# Reading a nanobody interface against a bacterial S33 domain protein

The target was a bacterial protein containing a serine aminopeptidase S33 domain.

Target sequence: MPNYEEFDRDPELLTFIFYPRRGVDPCPSYASDVIIQAADEIFISCRFYSVDAGNPWILYFHGNGEIASDYDQIAPFYLQKKINLVVADYRGYGLSSGMPSLGNMLEDCHPIFTAVRKELSRQGYAGKLWIMGRSLGSLSALELAASHPDEINGIILESGFTSILPILRHLFLPPLADQSLLEQIRKEASELVGKIFLPALVIHGDRDTLVPLQEGRNLYEGLGSSQKRLLIIPNSDHNTIIFTHPDLYFGAISEFIEKTV

Its site combined helices and loops with a little strand. It offered hydrophobic side chains such as F16, Y19, L171, F172 and L210, alongside polar and charged ones such as T15, E66, D70, R134, E158 and N239.

The starting binder was a 119-residue nanobody: QVQLQESGGGLVQAGGSLRLSCAASGSIRNLNIAGWYRQAPGKLRELVAAINNLGVGLYADSVKGRFTISRDNAKNTVYLQMNSLKAEDTAVYYCNAIRVGRRDQDLYWGQGTQVTVSS

Predicted complex (target, then binder):
């Protein structure tokens, strides 16, 4: 993972990067919550959505400002395609303990992955996972895909980017480190993305003003995968990407999973 | 929807002060980040200052110690107090704001206000 320590040493800067929201909606009948221990005194909440635990599973890292239970009304679109979903909350989000940093967001994805696989094995699922990240969550998905390629069937990146740096510029935060550090972080992120050879699906809206489409194109081009697709959803932005053309969005995910089982 | 309206720009002598205001049509408490950018002719738009919903301010190095960003939720307004103005501060100043939430993440821009610093 890229070295974000200079950003993590600035707690005021972290309050511009992360917008944690505590809380949880009650589980619908197709969901259950599992708490995992990610580190000493750090507990992460994950919401598991399924109607048939034997179907394929996506481990999902959500966007900034979201929590896992926000997906209660989205999960049925996955379930209708016979795709199960696990949504993980970063530190400080939902029911998860602690406070978020760039370092701990990327570090925690590993114990989350291990614990999710263990829980799914207990439920009778023997297959590999797909990893998905939306926006900020694309960084966690990329970290897992680079580190666990033999245990992952493919990755899906919605409104994603290669590192936090371009998003800080687009979200009006100045880089607080010298240019040589920024260049090193950019190189480390590009090298990480370039070492991902898994099948990949990159999805982006053409009207996204928070994460411009060019960031999705850069991510797509940087992936080392021989099997990769860039899907541009027309007339869609950062918020509406799943709602304007849901058959296109969920159909592409379903097809991708089917082809990469 | 949030609409942003800047005011308080104008002509000022070097060493002087101005206070820019940015009035938001919606509740300012729903905006996670508000900020000020500036653009001089032929230059790229650059960050001046930003303030989050916790009241934490961040500043460009060129304005630290001279400019102060603040927000008044009761007046639905974000302010930029600009002191010890210099000729290089001459630019159009734009207010912006970002909402970060449950698939409700939007970026809003004002139309800009001219600040001109004469020597």
């Amino acid at each position: 993972m890229p070295n974000y320590e200079e950003f993590d040493r600035d707690p005021e800067l972290l309050t511009f990067i992360f917008y944690p929201r505590r809380g949880v909606d009650p589980c619908p009948s197709y969901a259950s919550d599992v708490i995992i221990q990610a580190a000493d005194e750090i507990f992460i909440s994950c919401r598991f959505y399924s109607v048939d635990a034997g179907n394929p599973w996506i481990l999902y890292f959500h966007g900034n400002g979201e929590i896992a239970s926000d997906y209660d009304q989205i999960a049925p679109f996955y379930l209708q395609k016979k795709i199960n979903l696990v949504v993980a909350d970063y530190r400080g989000y939902g029911l998860s303990s602690g406070m978020p940093s760039l370092g701990n967001m990327l570090e925690d994805c590993h114990p989350i992955f291990t614990a999710v696989r263990k829980e799914l094995s207990r439920q009778g699922y023997a297959g590999k996972l797909w990893i998905m990240g939306r926006s900020l969550g694309s960084l966690s998905a990329l970290e897992l895909a680079a580190s666990h390629p033999d245990e992952i069937n493919g990755i899906i990146l919605e409104s994603g980017f290669t590192s936090i740096l371009p998003i800080l510029r687009h979200l009006f935060l100045p880089p607080l480190a010298d240019q040589s550090l920024l260049e090193q972080i950019r190189k480390e992120a590009s090298e990480l993305v370039g070492k991902i050879f898994l099948p990949a699906l990159v999805i982006h809206g053409d009207r996204d003003t928070l994460v411009p489409l060019q960031e999705g194109r850069n991510l797509y081009e940087g992936l080392g995968s021989s099997q990769k697709r860039l899907l541009i959803i027309p007339n869609s932005d950062h918020n509406t990407i799943i709602f304007t053309h849901p058959d296109l969005y969920f159909g592409a995910i379903s097809e991708f999973i089917e082809k990469t089982v | 929807q949030v609409q942003l309206q800047e005011s308080g720009g104008g002509l000022v002598q070097a060493g002087g002060s101005l206070r820019l205001s940015c009035a938001a049509s919606g509740s300012i408490r729903n905006l996670n980040i508000a900020g000020w950018y500036r653009q001089a002719p032929g230059k790229l738009r650059e960050l001046v200052a930003a303030i989050n919903n916790l009241g934490v301010g961040l500043y460009a190095d060129s304005v630290k110690g001279r400019f102060t960003i603040s927000r008044d939720n009761a007046k639905n307004t974000v302010y930029l107090q600009m002191n010890s103005l210099k000729a290089e501060d001459t630019a159009v100043y734009y207010c912006n704001a970002i909402r970060v939430g449950r698939r409700d993440q939007d970026l809003y821009w004002g139309q800009g206000t001219q600040v001109t610093v004469s020597s």

Numbering runs sequentially along each chain, without an antibody numbering scheme, and every swap was in the binder. All structures and binding effects were predicted by computer modelling, not measured. Each mutant was built on the running best, initially the starting design, and compared with it.

## 1. Mutant N52→Q

With N52→Q in CDR2, the complex was predicted to form far less readily. The binder's N52 had hydrogen-bonded to target T15, including its backbone, and rested against target F16. Glutamine keeps the amide but holds it one carbon farther out, which may have spoiled a close fit. The mutant could not be placed reliably on the target, so its contacts were unknown.

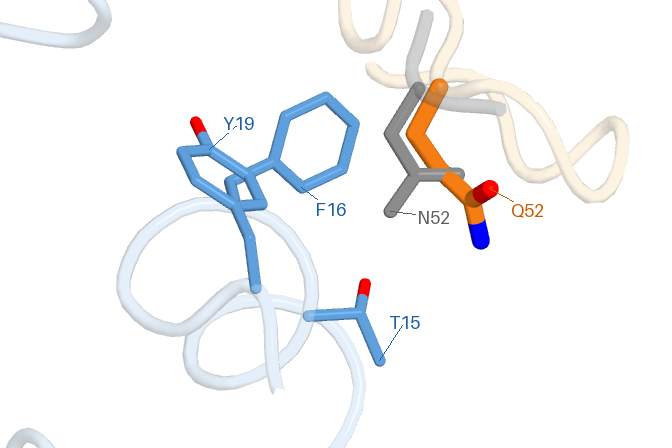
The N52→Q swap near T15, F16 and Y19, with the old side chain gray, the new one orange and target residues blue. Here and below, any dashes link polar atoms that lie close in one sampled model; the text goes by what most predictions agree on, which may be fewer bonds.

## 2. Mutant R103→S

In a word, the prediction for R103→S in CDR3 was neutral. The arginine had formed a salt bridge with target E158 and hydrogen bonds to target Y60 and Y71, but lay near the like charge of target R134. Serine only grazed target N239 and T240. The binder shifted and found new contacts with target Y19, L173 and L210, which perhaps offset the loss. The arginine stayed.

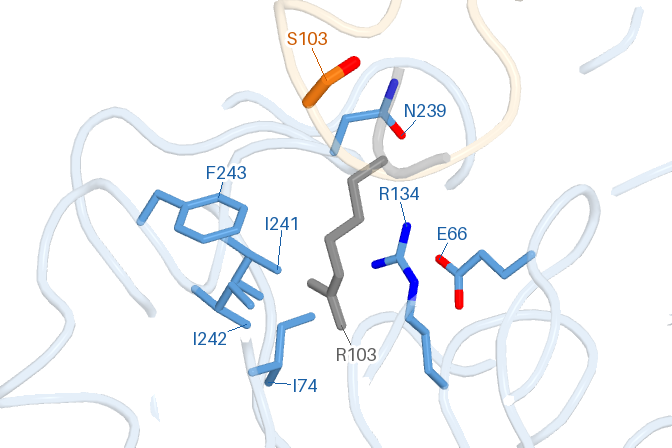
The R103→S swap with target E66, I74, R134 and N239.

## 3. Mutant I33→A

I33→A in CDR1 probably left the binder holding the target far more tightly, according to the prediction. Isoleucine had touched target F16, Y19 and F172, whereas alanine touched only F16 and F172. A likely reading is that the branched side chain crowded these aromatic rings, and a methyl group let the surfaces settle together. This mutant became the running best.

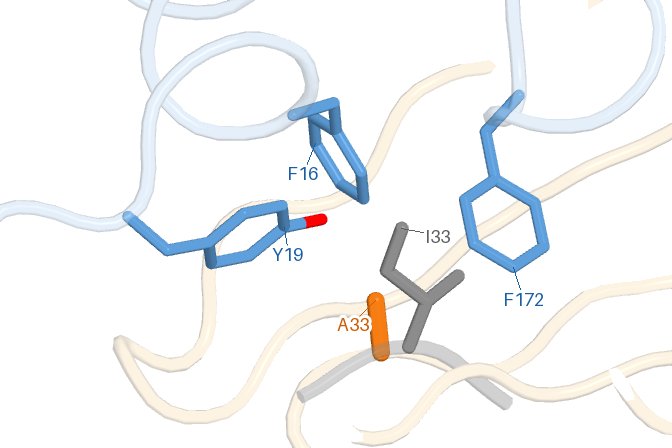
The I33→A swap with target F16, Y19 and F172.

## 4. Mutant N52→S

Relative to the running best, N52→S made a far poorer predicted binder. Serine still met target F16 but lost the hydrogen bonds to target T15. The binder's nearby L54 and V56 also let go of T15 and F16, respectively. Since both a longer and a shorter polar residue had fared badly, asparagine's particular reach seemed to matter.

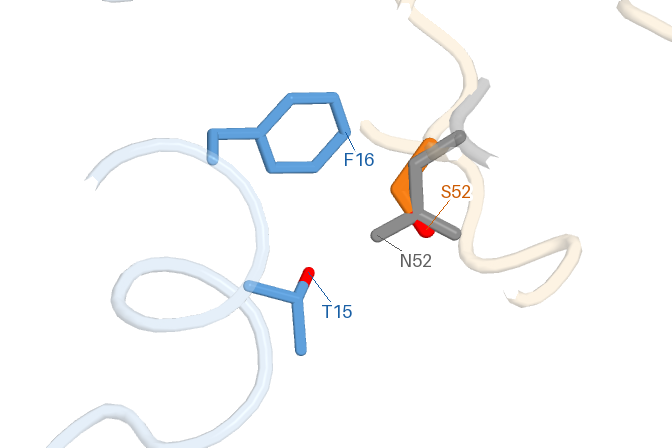
The N52→S swap beside target T15 and F16.

## 5. Mutant G101→S

With G101→S in CDR3, the complex was predicted to form more readily. Glycine had brushed target N64, G65 and E66, while serine made no lasting target contact. The benefit was probably indirect, since serine restricts the backbone more than glycine and may have reshaped the loop. The binder's R103 gave up target Y60 and I74, gaining a salt bridge with target E66 and a backbone hydrogen bond to target R134. The swap was carried forward.

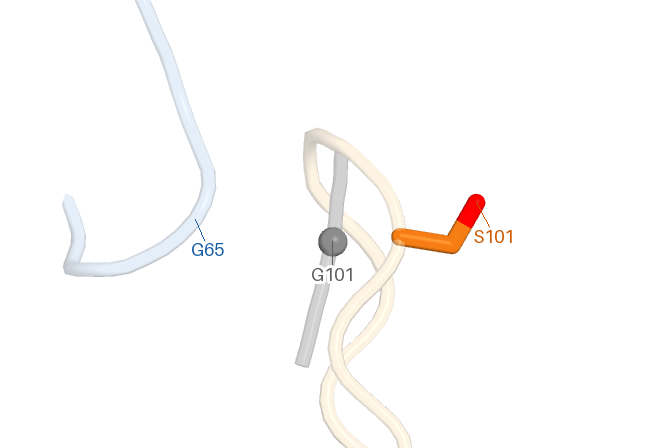
The G101→S swap near target G65.

## 6. Mutant N52→L, N96→I, R102→H, Q105→L

Taken together, N52→L, N96→I, R102→H and Q105→L came out far worse in the prediction, and no dependable binding arrangement emerged. The original residues had supplied hydrogen bonds to target T15, H170 and N239, and a salt bridge to target D70. Leucine cannot replace N52's side-chain hydrogen bond, making it a reasonable suspect, but the four swaps could not be judged separately.

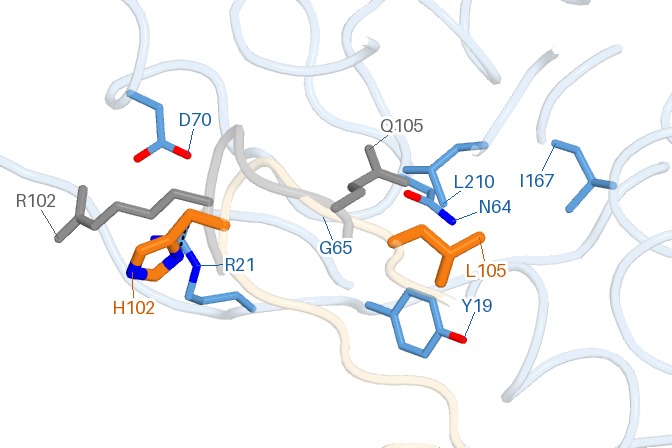
The R102→H and Q105→L swaps with target R21, N64, D70 and L210.

## 7. Mutant I98→R

I98→R in CDR3 was expected to leave the binder holding the target less tightly. Arginine kept isoleucine's contacts with target L171 and F172 and added a hydrogen bond to the backbone of target F16. That bond probably did not repay the cost of drawing a charged group out of water and into hydrophobic surroundings.

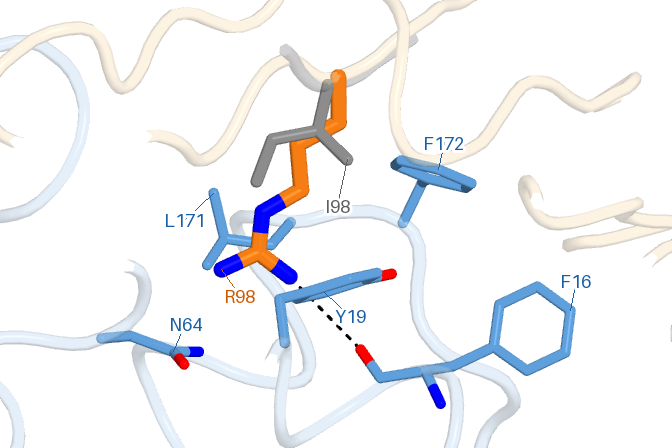
The I98→R swap with target F16, L171 and F172.

## 8. Mutant A34→L, A50→G, Q105→L, L107→I

Against the running best, A34→L, A50→G, Q105→L and L107→I made a poorer predicted binder. In CDR2, glycine lost most of A50's contact with target F16 and F172, and in CDR3, I107 only skimmed target L210, where leucine had rested. L34 stayed marginal to the interface, and L105 kept glutamine's contacts. Looser hydrophobic packing was a plausible cause, though no single swap could be blamed.

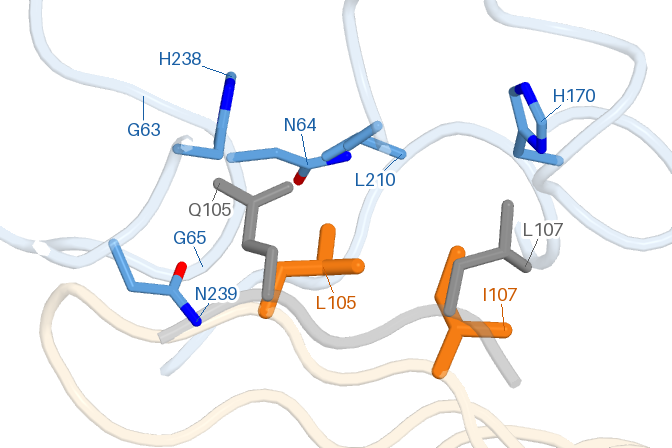
The Q105→L and L107→I swaps with target H170, L210, H238 and N239.

## 9. Mutant I98→L, D104→L, Q105→D, D106→N

With the CDR3 swaps I98→L, D104→L, Q105→D and D106→N, the complex was predicted to form far less readily. L98 added contact with target Y19, but L104 and N106 drew back from target N239, losing the hydrogen bond from position 106. D105 kept its backbone bond to N239 while placing a charge against target L210. Either that mismatch or the weaker hold on N239 could have contributed.

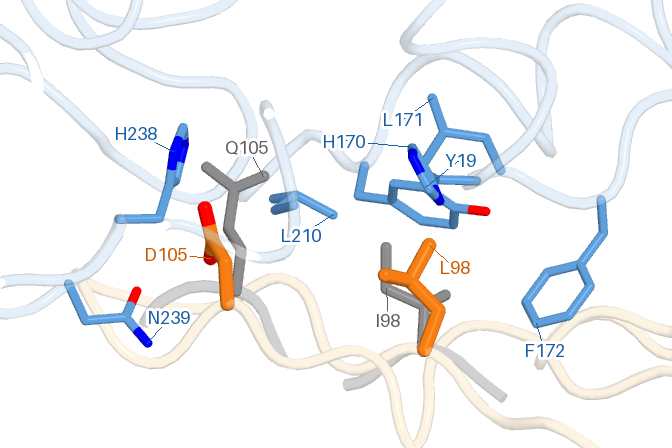
The Q105→D and I98→L swaps with target Y19, F172, L210 and N239.

## 10. Mutant N96→R

The one-word forecast for N96→R in CDR3 was neutral. Asparagine had hydrogen-bonded to the backbone of target H170 and leaned on target F172. Arginine also bonded to H170 and touched F172, so it apparently did much the same job, despite lost contacts at the binder's Y37 and L58. The running best kept N96.

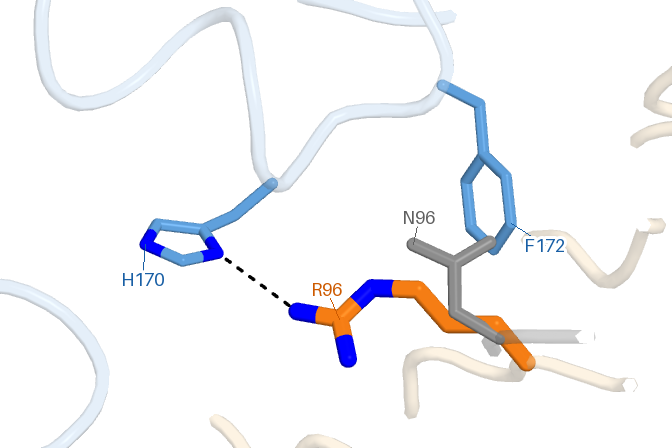
The N96→R swap with target H170 and F172.

## 11. Mutant A34→T, R102→G, Q105→F, D106→N

Together, A34→T, R102→G, Q105→F and D106→N probably left the binder holding the target more tightly, as modelled. F105 kept the backbone bond to target N239 and the contact with target L210, and its ring also reached target Y19, N64 and L171. G102 surrendered a salt bridge with target D70 but removed a like charge beside target R21. T34 still only grazed target F172, and N106 preserved the hydrogen bond to N239.

The broader aromatic packing was an attractive explanation, but its contribution was not isolated. All four swaps entered the running best.

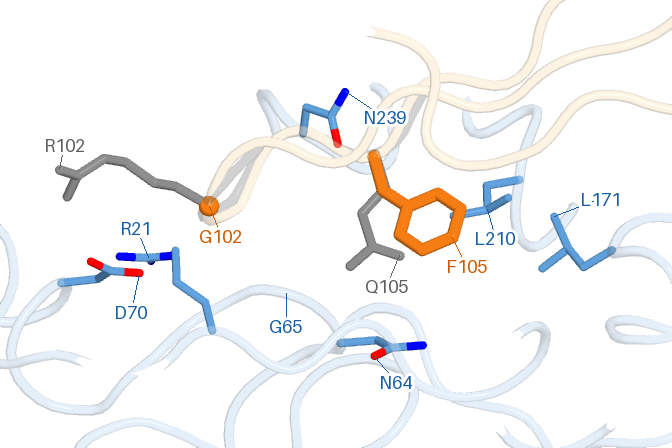
The Q105→F and R102→G swaps with target R21, N64, D70, L171 and L210.

## 12. Mutant A33→P

Compared with the running best, A33→P gave a poorer predicted binder. Proline added target Y19 to alanine's contacts with target F16 and F172. Meanwhile, the binder's N32 lost Y19 and its framework Y37 lost target H170. The ring's bulk or its rigid backbone may have disturbed how the neighbouring residues sat.

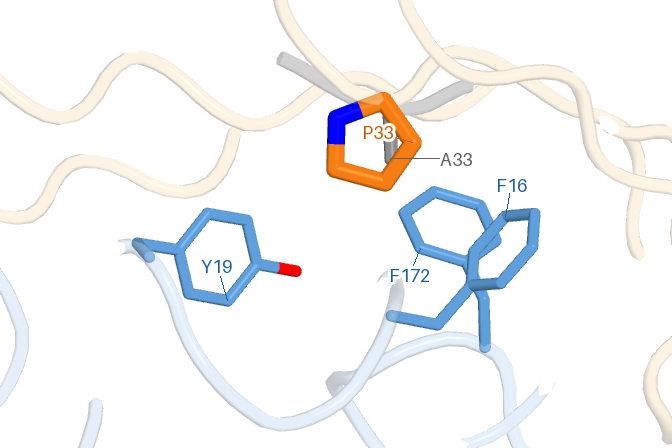
The A33→P swap with target F16, Y19 and F172.

## 13. Mutant G102→N

With G102→N, the complex was predicted to form about as readily. Where glycine had made only glancing contacts, asparagine hydrogen-bonded to target R21 and touched target D70. However, the binder's R103 lost its salt bridge with target E66, so gains and losses may have cancelled. Glycine was retained.

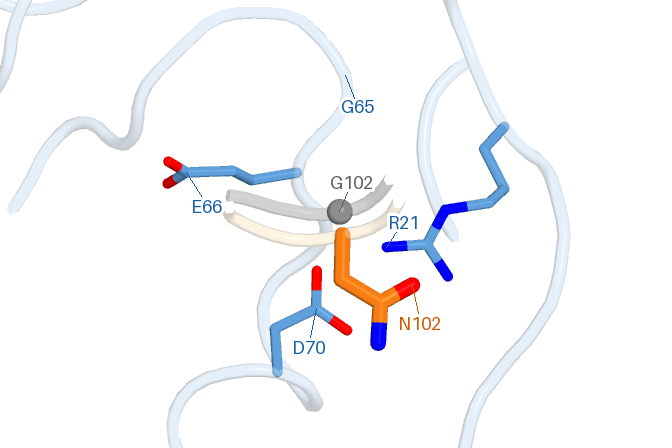
The G102→N swap with target R21, E66 and D70.

## 14. Mutant A33→V, N96→D, R103→K, N106→D

Summed up in a word, A33→V, N96→D, R103→K and N106→D were predicted to be worse. Lysine kept the salt bridge with target E66 but lost arginine's links to target E158, N239, I242 and F243. V33 added bulk against target Y19, D96 put a charge beside target F172, and D106 still bonded to N239. Because R103→S had been tolerated in an earlier design, blaming lysine alone would have been unsafe.

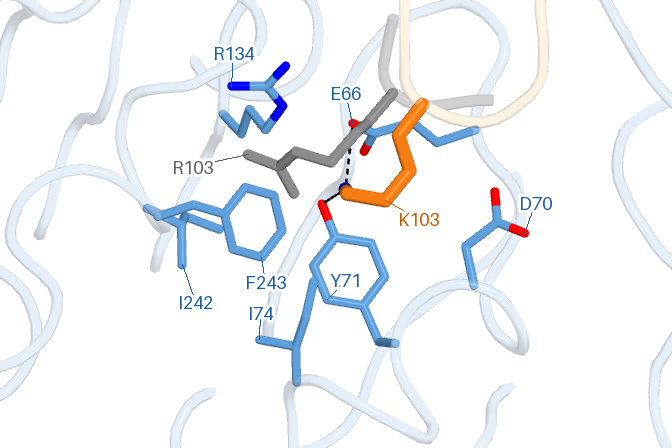
The R103→K swap with target E66, Y71, I74, R134, I242 and F243.

## 15. Mutant A33→F

In the prediction, A33→F most likely left the binder holding the target far less tightly. Phenylalanine kept alanine's contact with target F16 but traded target F172 for L173. The binder's Y37 lost its backbone hydrogen bonds to target R169 and H170 and bonded to target L171 instead. The large ring seemed to displace this target loop, consistent with little room at position 33.

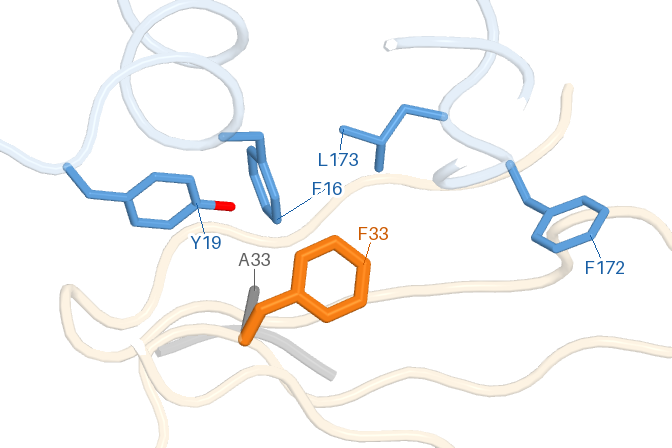
The A33→F swap with target F16, Y19, F172 and L173.

## 16. Mutant N30→S, N32→Q, A33→I, D104→N

Relative to the running best, N30→S, N32→Q, A33→I and D104→N yielded a poorer predicted binder. Position 30 stayed clear of the target, Q32 still met target Y19, and N104 loosened its contact with target N239. I33 again reached Y19, while the binder's Y37 lost hydrogen bonds to target R169 and F172. Restored bulk at 33 fitted the earlier pattern, although the other swaps may have contributed.

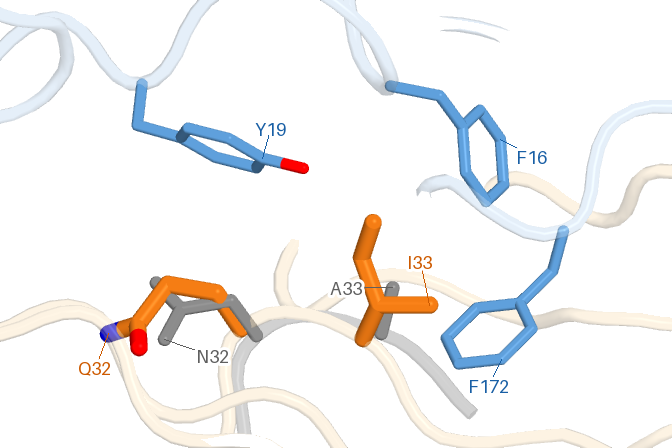
The A33→I and N32→Q swaps with target F16, Y19 and F172.

## 17. Mutant N52→D, L58→Q, F105→H, N106→Y

With N52→D, L58→Q, F105→H and N106→Y, the complex was predicted to form far less readily. D52 still bonded to target T15 but brought a charge beside target F16. Q58 traded contact with target L13 for a backbone hydrogen bond to target E12. H105 bonded to target N64 but lost target Y19 and L171, and Y106 lost the bond to target N239. Overall, the new polar contacts seemed a poor exchange for hydrophobic ones.

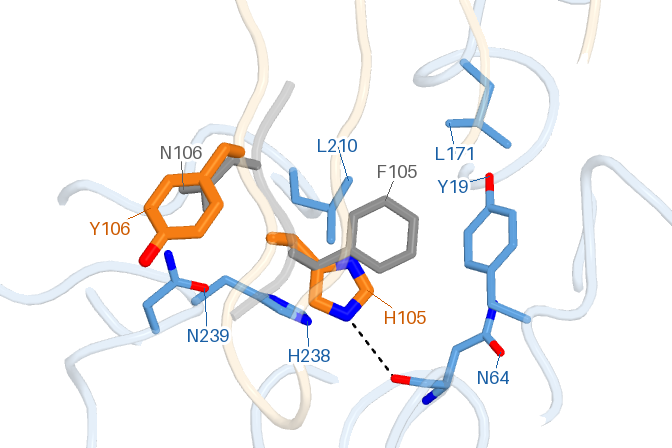
The F105→H and N106→Y swaps with target Y19, N64, L171, L210 and N239.

## What the target wants from a binder

The overall best was mutant 11, carrying I33→A, A34→T, G101→S, R102→G, Q105→F and D106→N. Its interface was modelled with confidence, and it was predicted to bind far better than the starting design.

Final sequence: QVQLQESGGGLVQAGGSLRLSCAASGSIRNLNATGWYRQAPGKLRELVAAINNLGVGLYADSVKGRFTISRDNAKNTVYLQMNSLKAEDTAVYYCNAIRVSGRDFNLYWGQGTQVTVSS

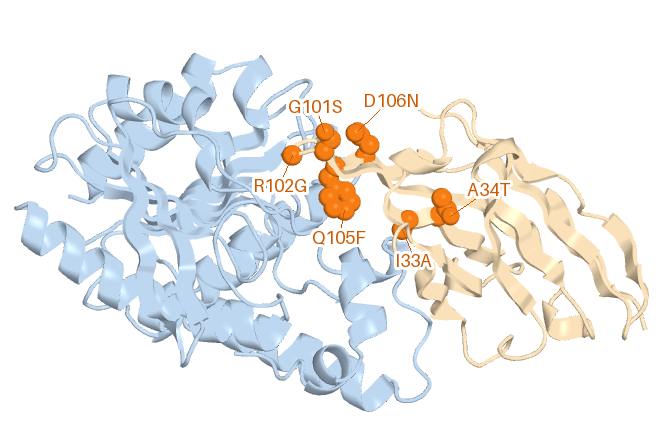
The whole final complex, with the target pale blue, the binder pale orange and side chains that differ from the start as orange spheres.

The predictions favored close hydrophobic packing around target F16, Y19 and F172, supplied by the binder's A33, L47, A50, L58 and I98, with framework Y37 bonding to the target backbone around F172. The clearest preferences were a small side chain at 33 and asparagine at 52, facing target T15.

In CDR3, they favored serine over glycine at 101 and, on evidence from combined swaps, phenylalanine at 105 against target L171 and L210, with hydrogen bonds to target N239 preserved. Binder positions 96, 102 and 103 each tolerated a different polar residue, so even R103's salt bridges did not look indispensable.

The changes to avoid, by these predictions, were bulk at 33, replacement of N52 and a charge like arginine's at 98, even when the swap offered an extra contact.